User: How can a binder grip a site where charged side chains of both signs sit among greasy ones? The target is a LysR family transcriptional regulator from Klebsiella pneumoniae, and the binder is a nanobody.

Target sequence: MREELDFKSLRFFSALYRLGNVSPAADALDISQPTGSLLLKKLRDHFADPLFVRVGQRMIPTPRADAIAPHHLDSSPACR

Starting nanobody: QVQLVESGGGSAQPGGSLRLSCAVSGSGFTPLLMGWFRQAPGKQRELVARISRSGSHKNYADSVKGRFTISRDNGWNTVYLQSNSLKPEDSAVYYCNVHTLPDGTFYIDDYWGQGTQVTVSS

A model of the two together, with the target as the first chain:
């Protein structure tokens, strides 16, 4: 049975994408690091993709994660 | 529009203190993680301290633990860095960094201040 993805999981995805590691992403949402790791596992199961892989000291987005991430192109061309 | 106003930088003698402030203004978002980074000439920007919205998670660089205290006032959306027992090694440009959650979204944005100079004389 597939569980629906909620805003908490999506906010964690965005925080991880921005902050590059589980610990600061969890801090940004005022959740524990173990809770953050469980949310990452939920995201990985839902999308059937690692979404982030460790390269050196950082978690780097996979192409799947890049495709999911919001691309906000407001009045600033520097944001792409 | 998110706007950050930094203040409190300047010169100090070794052993002195400075209090940095960063006020976040604007509407339509919730400030989440807030903090301070610093960059000395020829060095990479490094985390100094950061604090979660509830205040329940605080992180400090090893080099400032016991000397610097981060706090925040969510009524004024302001983060503070009380920098005590200053050393010449603390001389750098200090940058406020704020992560935000725009209303009705799950997308985390981040913003940087213009930077404020802290100089600890030898």
């Amino acid at each position: 049975m597939r569980e629906e993805l909620d805003f908490k999981s999506l906010r964690f995805f965005s925080a991880l994408y921005r902050l590059g590691n589980v610990s600061p992403a969890a801090d940004a949402l005022d959740i524990s690091q173990p809770t953050g790791s469980l949310l990452l596992k939920k995201l990985r199961d839902h999308f059937a993709d690692p979404l982030f892989v460790r390269v050196g000291q950082r978690m780097i987005p996979t192409p799947r994660a890049d495709a999911i991430a919001p691309h906000h192109l407001d009045s600033s061309p520097a944001c792409r | 529009q998110v706007q950050l106003v930094e203040s409190g930088g300047g010169s100090a003698q070794p052993g002195g203190s400075l209090r940095l402030s960063c006020a976040v203004s604007g509407s339509g978002f919730t400030p989440l993680l807030m903090g301070w980074f610093r960059q000395a000439p020829g060095k990479q920007r490094e985390l100094v301290a950061r604090i979660s919205r509830s205040g329940s998670h605080k992180n400090y660089a090893d080099s400032v633990k016991g000397r610097f205290t981060i706090s925040r006032d969510n009524g004024w959306n302001t983060v503070y860095l009380q920098s005590n027992s200053l050393k010449p090694e603390d001389s750098a440009v200090y940058y406020c960094n704020v992560h935000t959650l725009p209303d009705g979204t799950f997308y985390i944005d981040d913003y940087w201040g213009q930077g404020t100079q802290v100089t600890v004389s030898s």

Model: It has to cover nonpolar surface while giving partners to the charges it shields from water. At the start, the binder's CDR2 loop hydrogen-bonds to target Asp30, and its CDR1 Leu33 rests on target Leu19, Asp27 and Ala28. CDR3 lies along the target's Leu10 to Leu19 stretch, forming salt bridges with Arg18. Numbering is sequential along each chain, with no antibody scheme. All structures and binding effects here are computed, so experiments could show something different.

User: Do the binder mutations Arg53 to Gly, Asn59 to Gly, Phe106 to Ser and Ile108 to Met help or harm predicted binding?

Model: They harm it greatly, and no reliable pose emerges. Phe106 normally lies against target Leu10 and Arg11, and Ile108 against target Ser14 and Ala15. Serine probably covers too little, and the glycines may slacken CDR2, but no single cause is isolated.

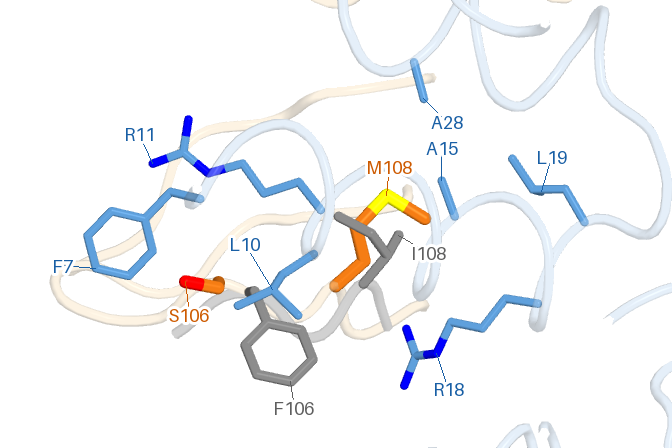
Binder Ile108 to Met and Phe106 to Ser, old side chains gray and new orange, with target residues including Leu10, Arg11 and Ala15 in blue. In every panel, a dashed line is a polar contact in that particular model; a bond that most other predictions lack is treated as absent in the text.

User: Would you expect Leu32 to Thr, Ser56 to Asn, Leu101 to Val and Phe106 to Leu to loosen the binder's hold?

Model: Yes, the predicted hold loosens sharply, with no dependable pose. Leu101 and Phe106 both lean on target Arg11, and smaller replacements may fall short of it. Ser56's hydrogen bond to target Asp30 is also at risk.

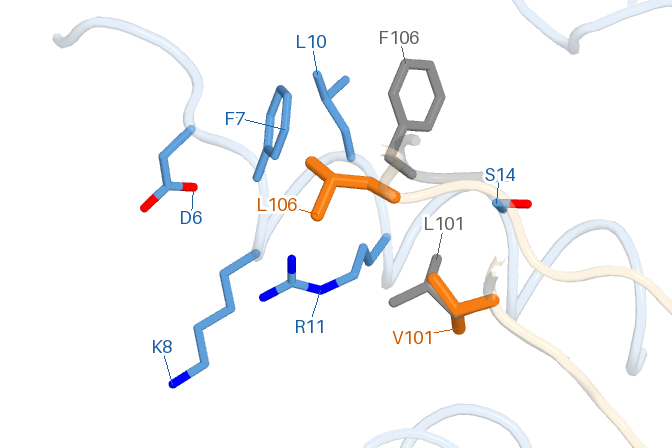
Binder Phe106 to Leu and Leu101 to Val, overlaid on the earlier pose, near target Leu10 and Arg11.

User: Is the nanobody predicted to bind better with His99 to Tyr and Phe106 to Tyr?

Model: Yes, better, and this candidate becomes the best design so far. Position 99 still meets target Leu19, and 106 still meets target Leu10 and Arg11. Tyrosine's ring and hydroxyl may suit such mixed surfaces, though the unchanged contacts don't explain the gain.

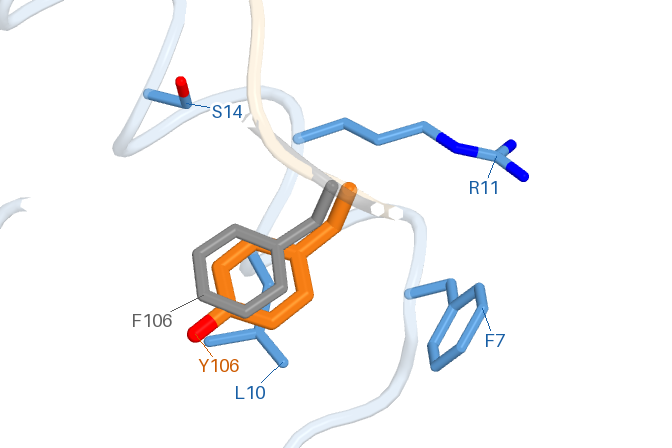
Binder Phe106 to Tyr beside target Phe7, Leu10, Arg11 and Ser14.

User: Would you keep or drop the candidate with Lys58 to Ile and Pro102 to Phe?

Model: Keep it; predicted binding improves, so both carry forward. Neither position steadily touches the target before or after, suggesting an indirect effect on loop shape. Hydrogen bonds gained elsewhere include His57 to target Asp27 and Thr105's backbone link to target Arg11, while Ile108 loses one to target Ser14.

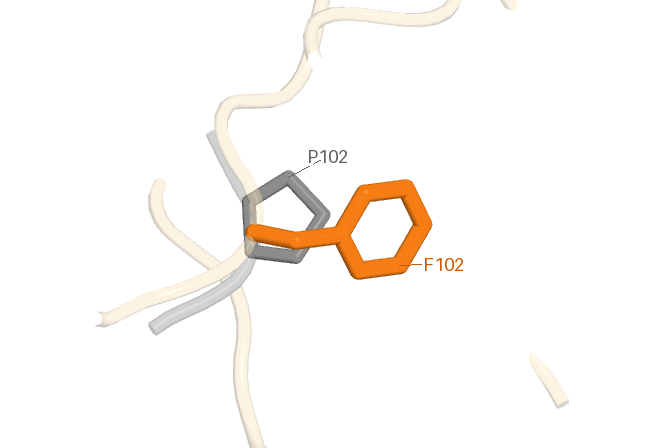
Binder Pro102 to Phe, with no target residue near enough to draw.

User: Is the candidate with Thr105 to Gln and Asp110 to Glu predicted to bind worse than the best design so far?

Model: Yes, worse, so it is set aside. Position 105 loses its backbone hydrogen bond to target Arg11, and 110 its salt bridge to target Arg18. Glutamate keeps the charge, but its extra carbon may misplace it.

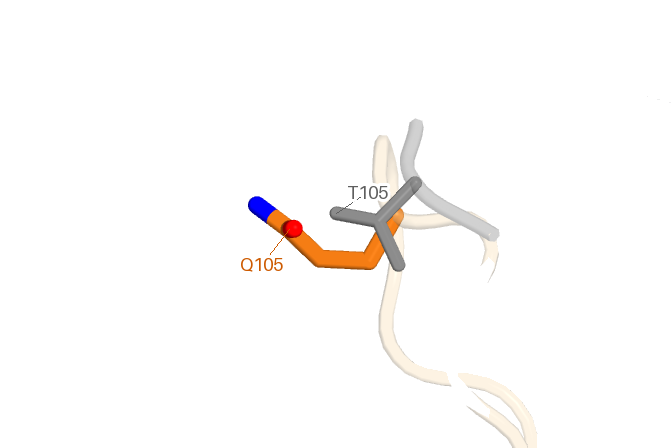
Binder Thr105 to Gln, with no target residue within drawing range.

User: Tell me plainly whether Arg53 to Gly with Tyr107 to Val helps or harms.

Model: It harms predicted binding badly. Position 107 moves from target Pro70 to His71 and His72, while 53 only grazes target Asp30 in either model. Losing the ring against proline may matter, as may glycine's flexibility.

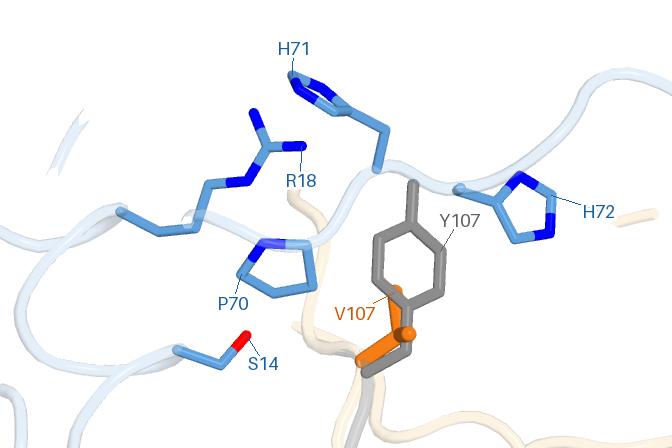
Binder Tyr107 to Val near target Pro70, His71 and His72.

User: Would you expect Ser52 to His and Leu101 to Asp to weaken the grip?

Model: Yes, the modelled grip is far weaker, with no trustworthy pose. Histidine may be too bulky where Ser52 hydrogen-bonds to target Asp30. Aspartate could in principle pair with target Arg11, but it removes the nonpolar surface that Leu101 presses against that residue.

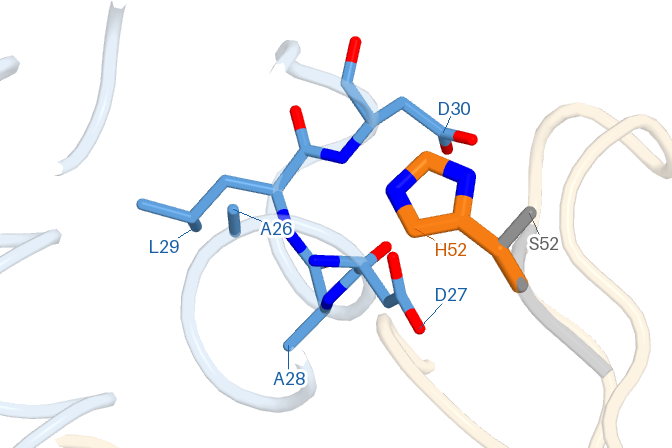
Binder Ser52 to His, overlaid on the earlier pose, near target Asp27 and Asp30.

User: Does predicted binding improve with Ser56 to Lys, His57 to Lys, Thr100 to Val and Tyr107 to Ile?

Model: Yes, it improves, and all four join the best design so far. Lys57 replaces histidine's hydrogen bond to target Asp27 with a salt bridge and also bonds to target Ile31's backbone. A long, positive side chain plausibly suits this acidic patch. Ile107 keeps target Pro70 and adds His71. Lys56 gives up the bond to target Asp30, and 100 still has no steady contact, so the four may not contribute equally.

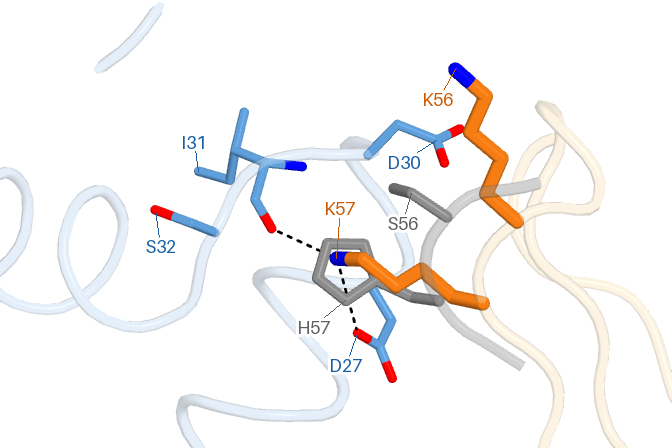
Binder His57 to Lys and Ser56 to Lys near target Asp27, Asp30 and Ile31.

User: Keep or drop Leu101 to Gln with Tyr106 to Arg?

Model: Drop it; computed binding suffers heavily. Gln101 adds a hydrogen bond to target Arg11, but the pose shifts, and both 106 and 107 leave target Pro70. Placing Arg106 against target Arg11 may bring charge repulsion.

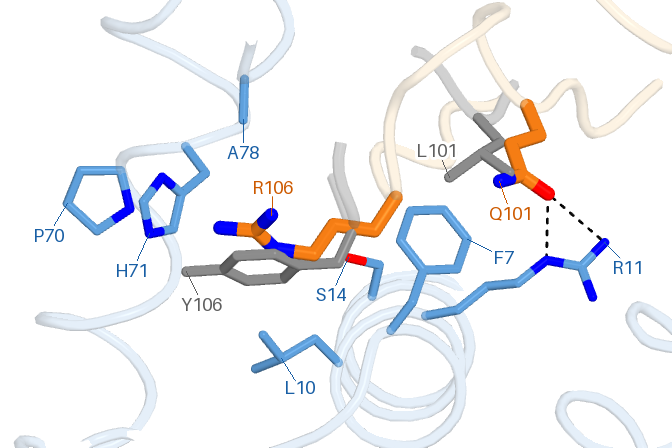
Binder Tyr106 to Arg and Leu101 to Gln near target Phe7, Leu10, Arg11 and Pro70.

User: Is the candidate with Arg50 to Tyr and Arg53 to Gly worse than the best design so far?

Model: Yes, its predicted binding is far worse, and its placement is uncertain. Arg50 only skims target Leu19 and Pro24, where a rigid ring might crowd. Arg53 has a backbone hydrogen bond to target Asp30, which glycine could make but might hold less steadily.

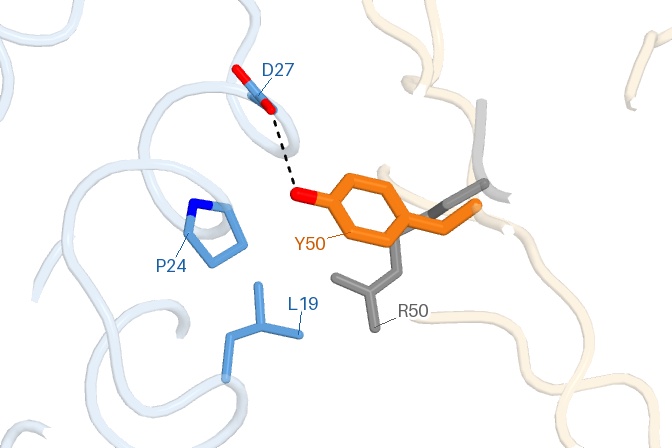
Binder Arg50 to Tyr near target Leu19, Pro24 and Asp27.

User: Do Asn59 to Ala and Thr105 to Leu help or harm?

Model: They harm predicted binding. Asn59 brushes target Asp27, and Thr105 brushes target Phe7 and Arg11, whereas neither replacement makes steady contact. The backbone bond to target Ser14 also passes from binder Tyr106 to Ile108, suggesting that CDR3 settles differently.

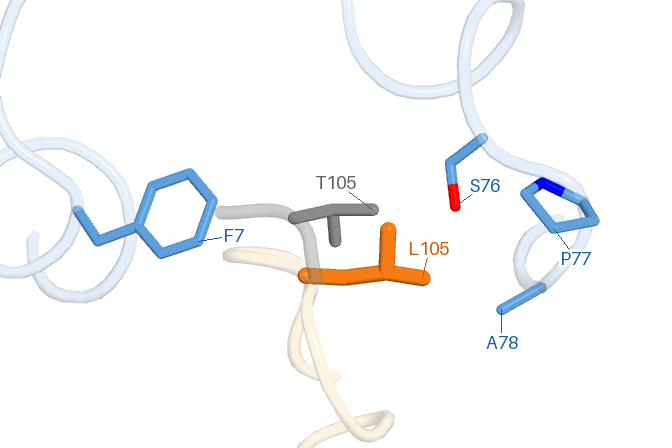
Binder Thr105 to Leu with target Phe7, Ser76, Pro77 and Ala78.

User: Would you expect Leu101 to Phe and Ile107 to Phe to loosen the hold?

Model: Yes, it is predicted to loosen greatly. Phe101 still lies on target Arg11, and Phe107 keeps target Pro70 while trading His71 for His72. The rings may fit awkwardly, but these modest contact changes don't explain so large a loss.

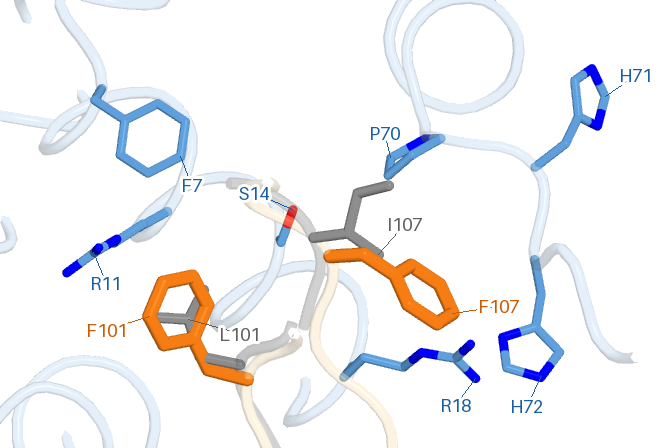
Binder Ile107 to Phe and Leu101 to Phe near target Arg11, Pro70 and His72.

User: Is modelled binding better with Leu32 to Met, Asn59 to Gly, Tyr106 to Arg and Tyr111 to Pro?

Model: No, far worse, without a credible pose. The candidate removes the Tyr106 ring that spans target Leu10, Arg11 and Pro70, along with Tyr111, which hydrogen-bonds to target Asp74. Proline may also distort the base of CDR3.

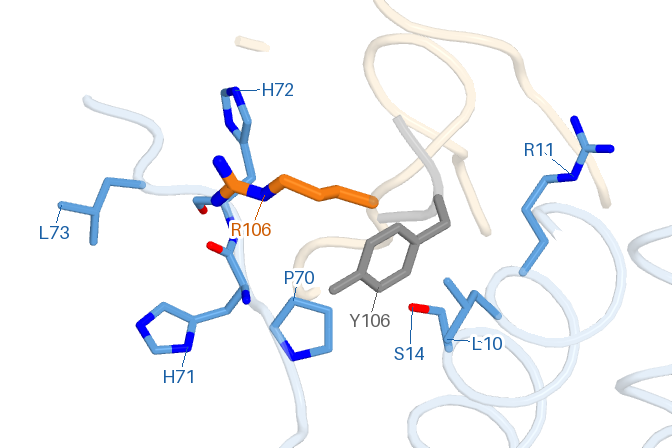
Binder Tyr106 to Arg, overlaid on the earlier pose, near target Leu10, Arg11 and Pro70.

User: Would you keep or drop Asp109 to Glu with Tyr111 to Phe?

Model: Either way; predicted binding hardly shifts, so the best design so far stands. Glu109 preserves the salt bridge to target Arg18, and Asp110 regains one. Phe111 loses the hydrogen bond to target Asp74, which may be dispensable or offset by those interactions.

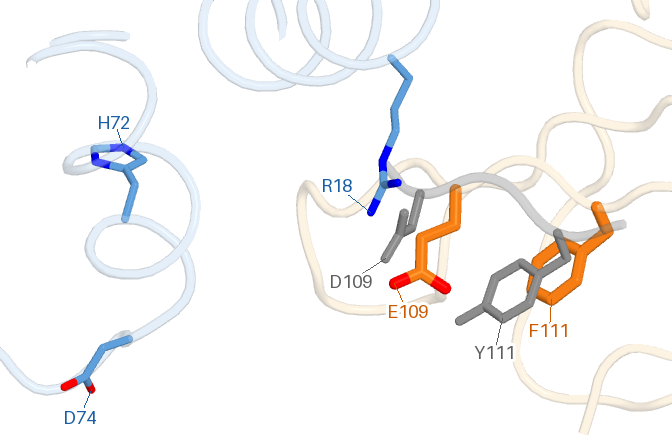
Binder Asp109 to Glu and Tyr111 to Phe near target Arg18, His72 and Asp74.

User: Is a candidate with Ser52 to His, Arg53 to His, Phe102 to His and Thr105 to Ile expected to bind worse?

Model: Yes, far worse, and it cannot be placed reliably. Ser52 and Arg53 both hydrogen-bond to target Asp30, and two neighboring rings may disrupt that arrangement. Phe102, which now rests on target His72, also becomes more polar.

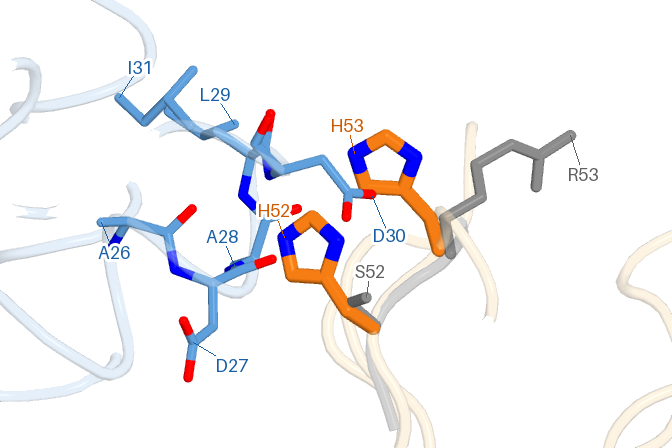
Binder Ser52 to His and Arg53 to His, overlaid on the earlier pose, near target Asp27 and Asp30.

User: Do Ser52 to Glu, Ser54 to Thr, Tyr99 to Thr and Asp110 to Glu help or harm?

Model: They severely harm computed binding, leaving the pose unresolved. Both serines hydrogen-bond to target Asp30, which glutamate would probably repel. Threonine is also unlikely to match Tyr99's reach across target Arg18 and Leu19.

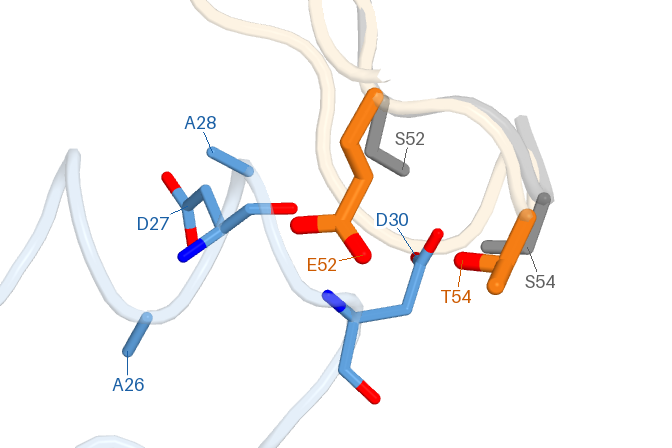
Binder Ser54 to Thr and Ser52 to Glu, overlaid on the earlier pose, near target Asp27 and Asp30.

User: Would you expect Arg50 to Lys and Leu101 to Asn to loosen the grip?

Model: Yes, the predicted grip loosens. Asn101 exchanges packing against target Arg11 for a hydrogen bond, possibly a poor trade where water competes. Position 50 no longer grazes target Leu19, and binder Leu33 slips off target Leu19 and Asp27.

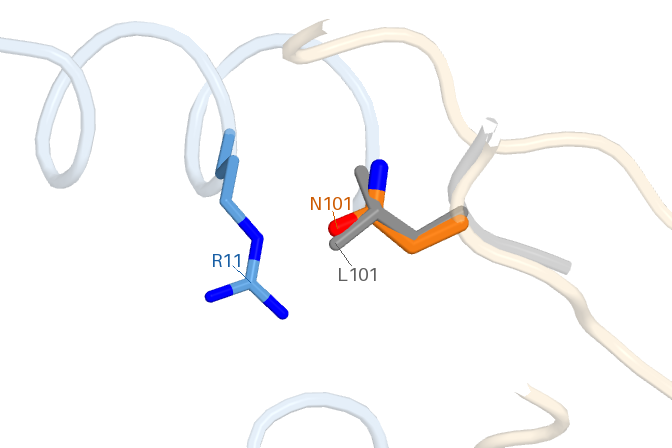
Binder Leu101 to Asn beside target Arg11.

User: Is predicted binding better with Leu33 to Ile, Phe102 to Thr, Gly104 to Thr and Tyr111 to Asp?

Model: No, much worse, with no convincing pose. Isoleucine's branching may spoil Leu33's fit against target Leu19, Asp27 and Ala28, while Asp111 could repel target Asp74. The threonines remove the ring on target His72 and may strain CDR3.

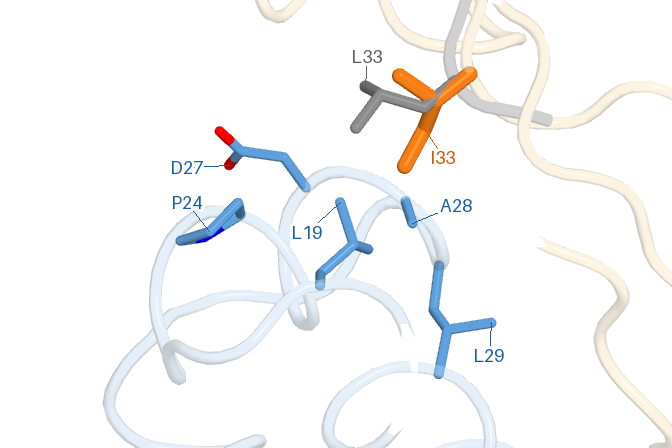
Binder Leu33 to Ile, overlaid on the earlier pose, near target Leu19, Asp27 and Ala28.

User: Which design is best overall?

Model: The one combining Ser56 to Lys, His57 to Lys, Lys58 to Ile, His99 to Tyr, Thr100 to Val, Pro102 to Phe, Phe106 to Tyr and Tyr107 to Ile. It is predicted to bind far better than the start, with a confidently modelled interface.

Final sequence: QVQLVESGGGSAQPGGSLRLSCAVSGSGFTPLLMGWFRQAPGKQRELVARISRSGKKINYADSVKGRFTISRDNGWNTVYLQSNSLKPEDSAVYYCNVYVLFDGTYIIDDYWGQGTQVTVSS

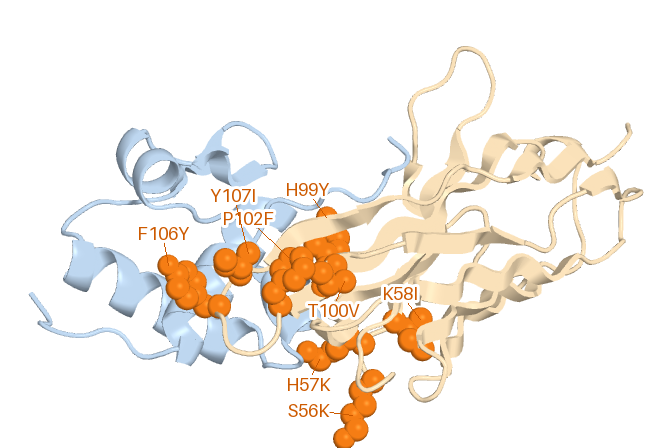
The whole final complex, target pale blue and binder pale orange, with side chains that differ from the start as orange spheres.

User: What does this target want from a binder?

Model: Mutations always come in groups here, so individual preferences are inferences. At the acidic patch, the predictions favor small hydrogen-bond donors, Ser52 and Ser54, around target Asp30, with Arg53 retained and Lys57 reaching target Asp27. Target Arg18 calls for an acid at binder position 109, where either length seems tolerated.

For packing, they favor Leu33 and Tyr99 over target Leu19, Leu101 and Tyr106 along target Arg11, Phe102 on target His72, Ile107 on target Pro70 and His71, and Ile108 on target Ser14 and Ala15.

They disfavor candidates with bulk or negative charge at binder position 52, glycine at 53, or a nonaromatic residue at 106. Every candidate replacing Leu101 also fares worse, even those gaining a hydrogen bond, suggesting that target Arg11 is best treated as a surface to pack against.